User: The helical surface of the flagellar export chaperone FliS mixes leucines and small alanines with charged lysines and glutamates. How can a minibinder cover the greasy parts while accommodating the charges beside them?

Target: MQKKSAHLAYQTSSISTLSPSEVTLRLLKLCLGCLKESKHMIEVNDIEGRNRKLKKAQDIIMELMNLLDLEQEASKALLTLYEYLHHSLVEANIHKDIYKITEVEKHLKKLQKAMEEAIKLKRAKMSFNDII

Starting binder: MSRRKKEEEEEEDIFEIALEIFSTLLTIADDPEKLDEFLKNFDPKTRKELREAIEKFLKKLKEDEDKRPEYQLDFFVSIIDILIKSAKEELEE

Predicted starting complex, target first:
Amino acid sequence: MQKKSAHLAYQTSSISTLSPSEVTLRLLKLCLGCLKESKHMIEVNDIEGRNRKLKKAQDIIMELMNLLDLEQEASKALLTLYEYLHHSLVEANIHKDIYKITEVEKHLKKLQKAMEEAIKLKRAKMSFNDII
Amino acid sequence: MSRRKKEEEEEEDIFEIALEIFSTLLTIADDPEKLDEFLKNFDPKTRKELREAIEKFLKKLKEDEDKRPEYQLDFFVSIIDILIKSAKEELEE
């Protein structure tokens, strides 16, 4: 009946303390989890499970696109990258293509690792400033 | 000093800076004069690394234009990594 965990985590009024890059990183990690699970569903021949996980991964990429401020010119370049990844997952689901899923996973992992390191540096600077 | 600077300035996000560089470089990639002018805004080490990244991207495009989105994403990640490396070196000094 109710979908609870993802909605509740997203609805908290204190989410305003997360930066856009931190929200993006969190969504990238969720998407990667769905892709890992979809590959497992292919391995065990769970067609419905695969479809469900791939559709959730696509929805997460749509949320990444919705976070973009399209009045900023730089956001348009990132939108193009997200559209490519979204299209790739749609194609992977239609053709049951585990190689395409793995390809998208590889790209998202590179981005996720780079963002995680960038945020880690930002948090280290903030902690130092708080002490002083 | 640091406390006052913190209160009046927002620290820029490496991801957002990388995105701006990525967008700009994609726009001026085919104009060597604008590319040189833009890259002069960076320290010599970062300038060299950014130039190497865009040259690698353009070389890949010549080899297979059908893979442009894949190469663009790799290019964007390379820019992020370059900025992270620069920021880490600044902290270690």
């Amino acid at each position: 009946m109710q979908k609870k965990s993802a909605h509740l985590a997203y609805q908290t009024s204190s989410i305003s303390t997360l930066s856009p890059s931190e929200v993006t990183l969190r969504l990238l990690k969720l998407c990667l989890g769905c892709l890992k699970e979809s590959k497992h569903m292919i391995e065990v021949n769970d067609i419905e499970g695969r479809n469900r996980k791939l559709k959730k991964a696509q929805d997460i990429i749509m949320e990444l696109m919705n976070l973009l401020d399209l009045e900023q010119e730089a956001s348009k370049a990132l939108l193009t990258l997200y559209e490519y990844l979204h299209h790739s997952l749609v194609e992977a689901n239609i053709h049951k293509d585990i190689y395409k899923i793995t390809e998208v996973e590889k790209h998202l992992k590179k981005l996720q690792k780079a963002m995680e390191e960038a945020i880690k540096l930002k948090r280290a600077k903030m902690s130092f400033n708080d002490i002083i | 000093m640091s406390r006052r600077k913190k209160e009046e300035e927002e620290e820029e996000d490496i991801f957002e800076i990388a995105l701006e560089i990525f967008s700009t470089l994609l726009t001026i990639a085919d104009d060597p004069e604008k590319l040189d002018e833009f890259l002069k805004n960076f320290d010599p080490k970062t300038r060299k690394e950014l130039r190497e990244a865009i040259e690698k991207f353009l070389k890949k495009l010549k080899e297979d234009e059908d893979k442009r989105p894949e190469y663009q994403l790799d290019f964007f990640v390379s820019i992020i990594d370059i900025l992270i490396k620069s920021a880490k070196e600044e902290l270690e000094e």

Reply: The starting design uses mainly helices 1 and 4. All structures and binding effects here are computed, not measured. Each mutant is built on and compared with the reference, the best design so far.

User: What happens with binder mutations R to L at position 3, E to Y at 11, D to I at 81 and K to G at 88?

Reply: Predicted binding is reduced. Loop residue 11 moves from target K125 to M126, while glycine in helix 4 gives up the salt bridge to target E117. That loss may matter, but it is not isolated.

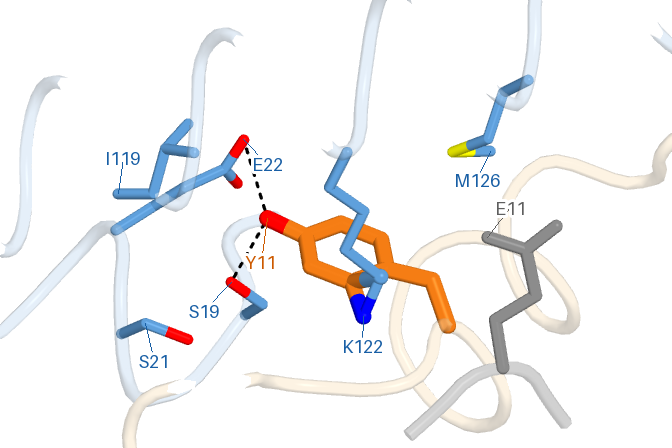
E to Y at position 11 near target K122 and M126, with the old side chain gray, the new one orange and target residues blue. Only one of the repeated predictions is pictured each time, with dashes for its possible hydrogen bonds; some don't hold up in repeat predictions, and the text doesn't count them.

User: And D to R at position 13, I to M at 14, F to Y at 22 and S to D at 23?

Reply: This mutant ranks far worse, with no reliable placement. The original loop residue hydrogen-bonds to target S21, and the helix 1 residues meet alanines and leucines, which may suit added polarity poorly.

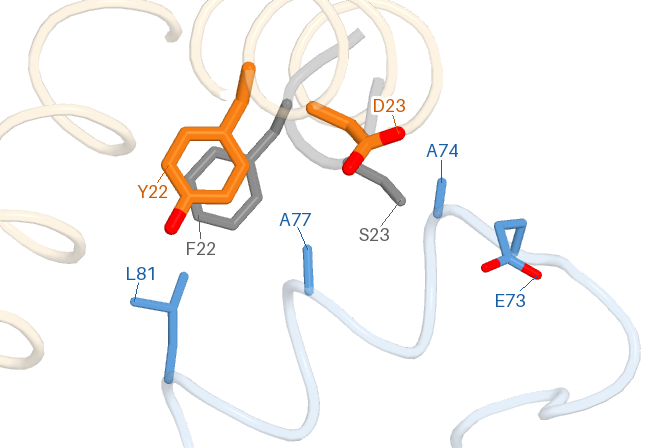
F to Y at position 22 and S to D at 23, near target A74, A77 and L81.

User: What about R to E at position 3, E to R at 20, F to M at 22 and V to I at 77?

Reply: Predicted binding is greatly reduced. Binder I77 keeps valine's partners, but M22 loses the ring's contact with target L81, one plausible cause.

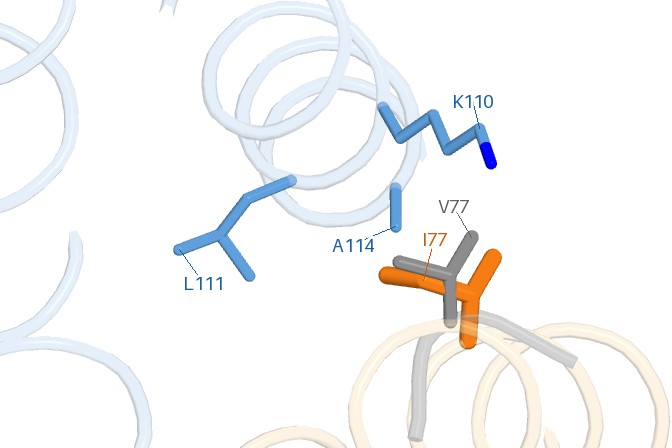
V to I at position 77, near target K110 and L111.

User: I to F at position 84 alone?

Reply: It is predicted to be very harmful. This helix 4 residue loses target A114 and A118, and binder K88 loses its salt bridge. The ring is probably too bulky here.

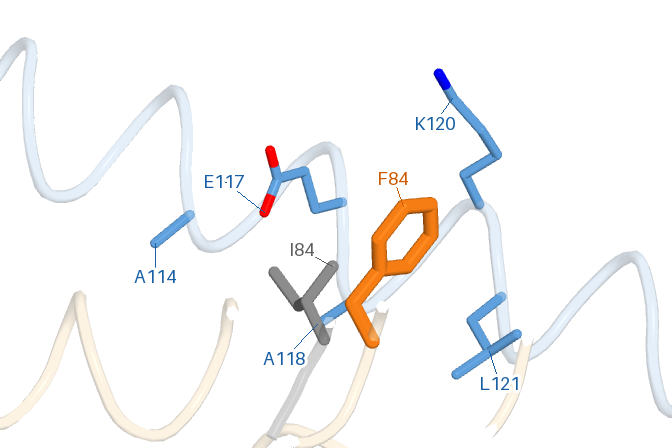
I to F at position 84, near target A114, E117, A118 and L121.

User: L to Q at position 19, E to D at 20, E to M at 70 and K to F at 88?

Reply: The combination ranks worse. Binder Q19 loses target A74, M70 forfeits a hydrogen bond to target Y84, and F88 cannot pair with target E117. Any of these could contribute.

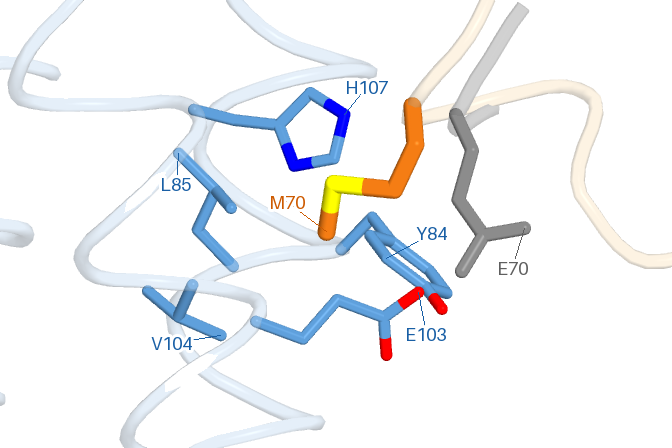
E to M at position 70, near target Y84, E103 and H107.

User: How about F to V at position 15, E to I at 20, F to M at 22 and V to Y at 77?

Reply: Predicted binding is sharply reduced, and the binder's position becomes uncertain. Helix 1 gives up rings that covered target L78, M115, A77 and L81, while helix 4 gains bulk. Either could spoil the fit.

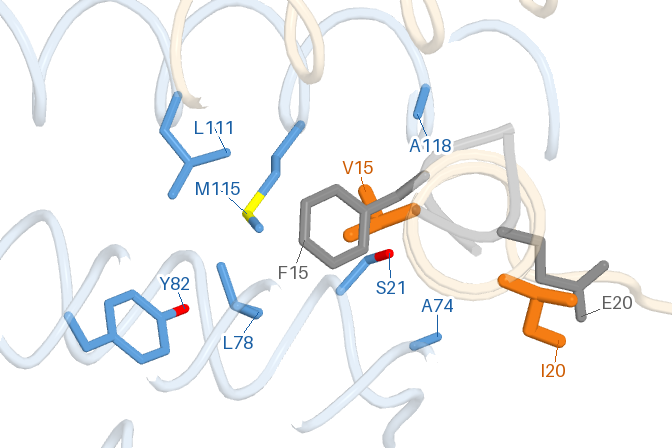
F to V at position 15 and E to I at 20, near target A74, L78 and M115.

User: D to L at position 13?

Reply: This is predicted to be harmful. The loop loses its hydrogen bond to target S21, leucine only grazes that serine and K122, and the binder shifts. Aspartate seems to help anchor the loop.

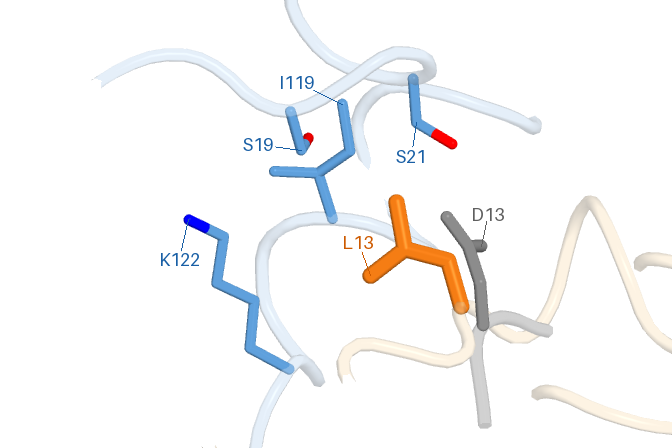
D to L at position 13, near target S21 and K122.

User: I to V at position 80?

Reply: It ranks far worse. Valine still meets target A114, although binder I84 no longer does. Covering a small alanine may take isoleucine's extra reach, but the contacts hardly explain so large an effect.

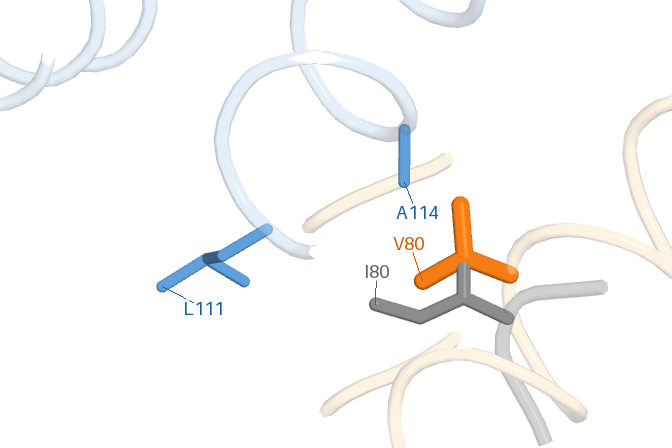
I to V at position 80, near target L111 and A114.

User: E to F at position 11, F to G at 22, E to P at 70 and L to I at 73?

Reply: Together they are predicted to be very harmful, leaving no trustworthy complex. Glycine removes a ring that lay against target L81, and proline removes the side chain bonded to target Y84. Both can also disturb helices.

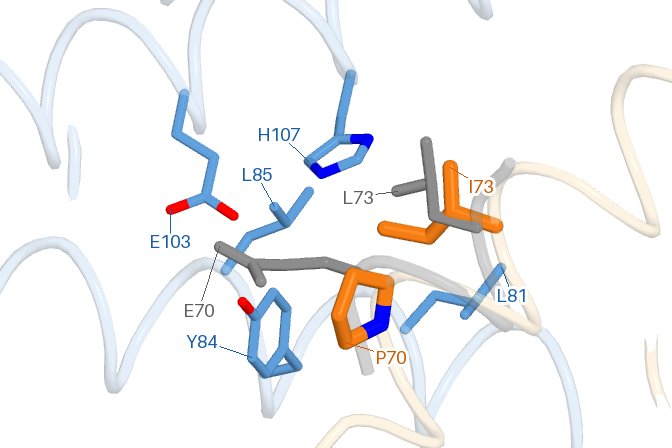
L to I at position 73 and E to P at 70, near target L81, Y84 and H107.

User: L to D at position 73 by itself?

Reply: Predicted binding is greatly reduced, and no dependable arrangement emerges. The helix 4 leucine rests against target L81 and H107, so aspartate probably puts a charge where nonpolar packing is needed.

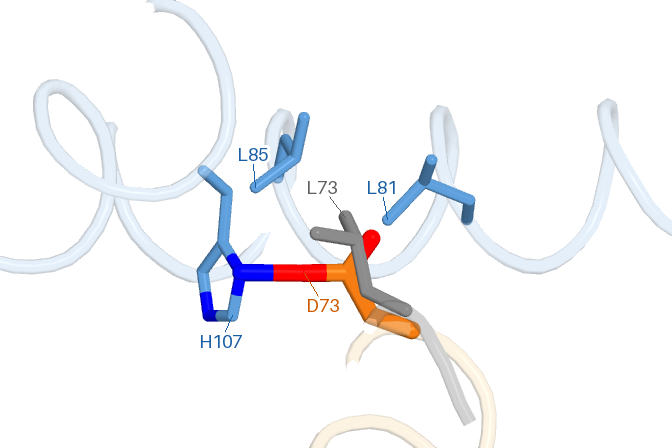
L to D at position 73, near target L81, L85 and H107.

User: F to Y at position 15, E to S at 70, L to M at 73 and F to Y at 76?

Reply: Predicted binding is improved, and this mutant replaces the start as the reference. Binder positions 15, 73 and 76 keep their partners. Binder S70 trades target Y84 for a hydrogen bond to H107 and removes a negative charge near target E103, while binder D13 gains a salt bridge to target K122. Better charge matching may help, but no single mutation can be credited.

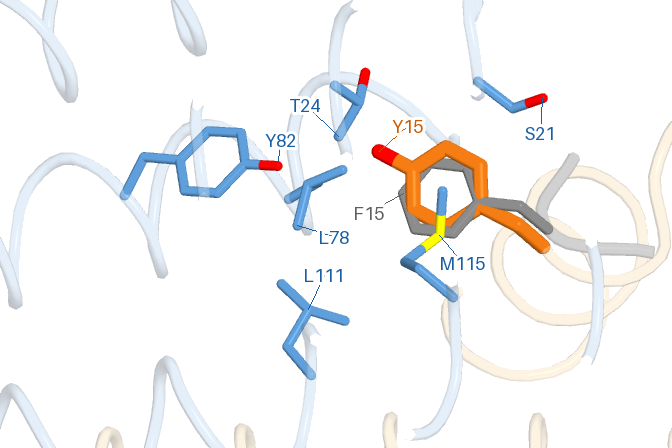
F to Y at position 15, near target S21, L78 and M115.

User: S to D at position 2, D to T at 13, Y to W at 15 and M to Q at 73?

Reply: That ranks far worse and cannot be placed with confidence. Threonine lacks the charge that paired with target K122, and glutamine brings polarity to the position that met target L81. Both are suspects.

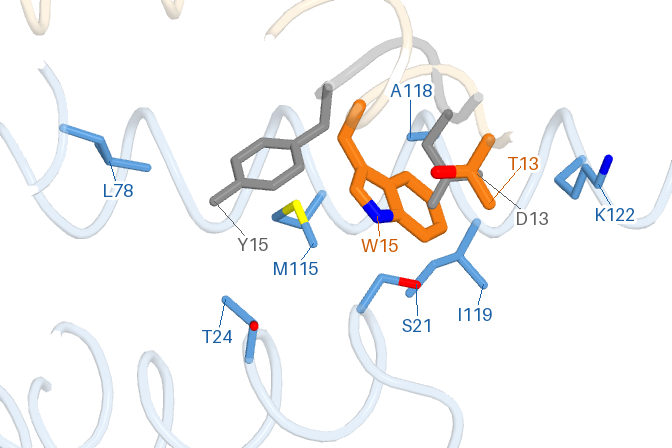
Y to W at position 15 and D to T at 13, near target S21, M115 and K122.

User: D to H at position 13, S to T at 23, M to G at 73 and D to E at 74?

Reply: The set is predicted to be very harmful, with the binding geometry unresolved. Glycine removes the side chain covering target L81, and the salt-bridge partners of target K122 and K110 both change, so the causes cannot be separated.

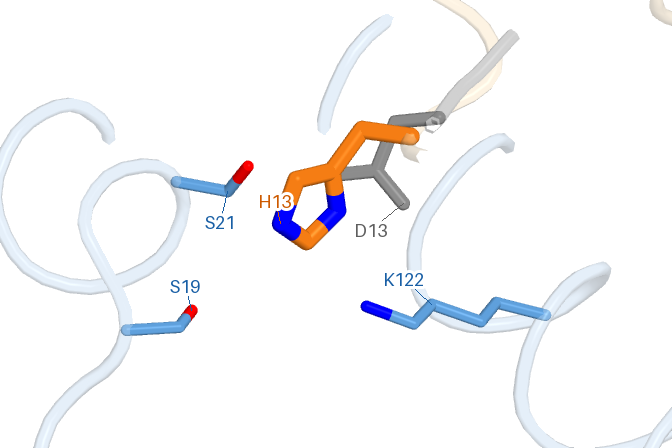
D to H at position 13, near target S21 and K122.

User: Y to E at position 15?

Reply: It is predicted to be helpful and joins the reference. Glutamate gives up target L78 but still lies against M115 and adds a hydrogen bond to target S21. This suggests a boundary position, where the carbon stem can pack while the charged tip finds a polar partner.

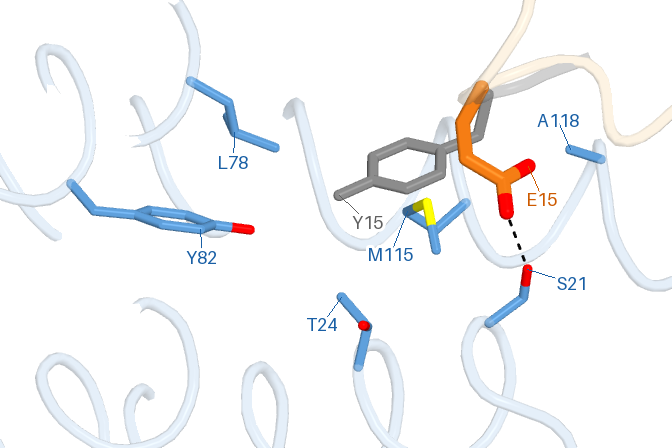
Y to E at position 15, near target S21, L78 and M115.

User: D to G at position 66, P to K at 69, A to Q at 87 and E to Q at 93?

Reply: This mutant ranks better and becomes the reference. On helix 4, K69 reaches target T80 as well as Y84, and Q87 keeps target L121 while hydrogen-bonding to K125. These additions may help, though the loop mutations at 66 and 93, which make no lasting target contact, could also contribute.

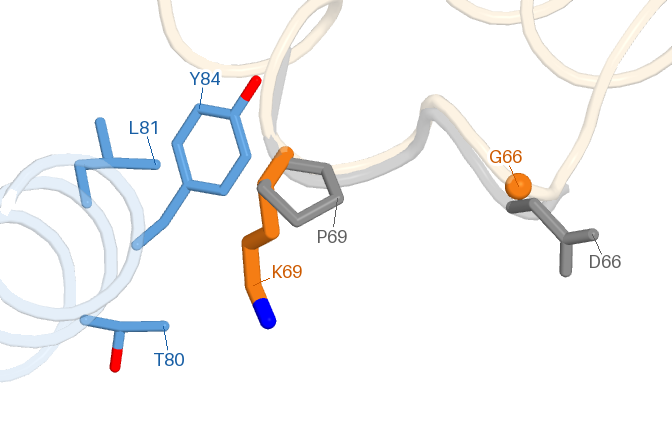
P to K at position 69 and D to G at 66, with target T80, L81 and Y84.

User: I to T at position 84?

Reply: Predicted binding is essentially unchanged, so the reference keeps isoleucine. Threonine retains target E117 and loses A118. The position apparently accepts a smaller branched side chain more readily than a ring.

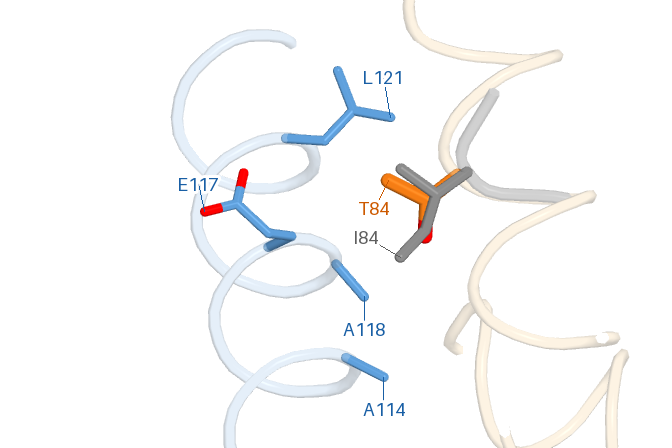
I to T at position 84, near target E117 and A118.

User: Which design is best overall?

Reply: The current reference, which ranks far better than the start. It carries E15, G66, K69, S70, M73, Y76, Q87 and Q93.

Final binder: MSRRKKEEEEEEDIEEIALEIFSTLLTIADDPEKLDEFLKNFDPKTRKELREAIEKFLKKLKEDEGKRKSYQMDFYVSIIDILIKSQKEELEQ

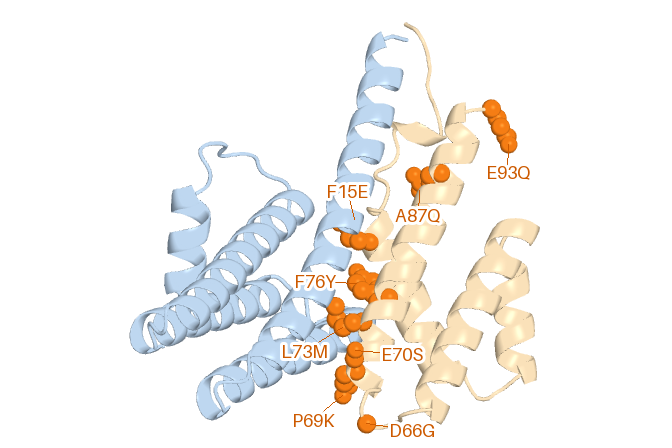
The final complex, with the target pale blue, the binder pale orange and side chains that differ from the start as orange spheres.

User: What does this target want from a binder?

Reply: The predictions favor a largely nonpolar core, with binder L19, F22, M73, Y76, V77 and I80 covering target A74, A77, L78, L81, L111 and A114. They favor isoleucine at 80 and leucine or methionine at 73. Phenylalanine at 22 looks worth keeping, though that evidence comes only from combined mutations.

Around the core, they favor matched polar groups: aspartate at 13 for target S21 and K122, and glutamate at 15 for target S21. Serine at 70, glutamine at 87 and lysine at 88 pair with target H107, K125 and E117, with less direct support. The predictions argue against aspartate at 73, leucine at 13, shortening the side chain at 80 and a bulky ring at 84.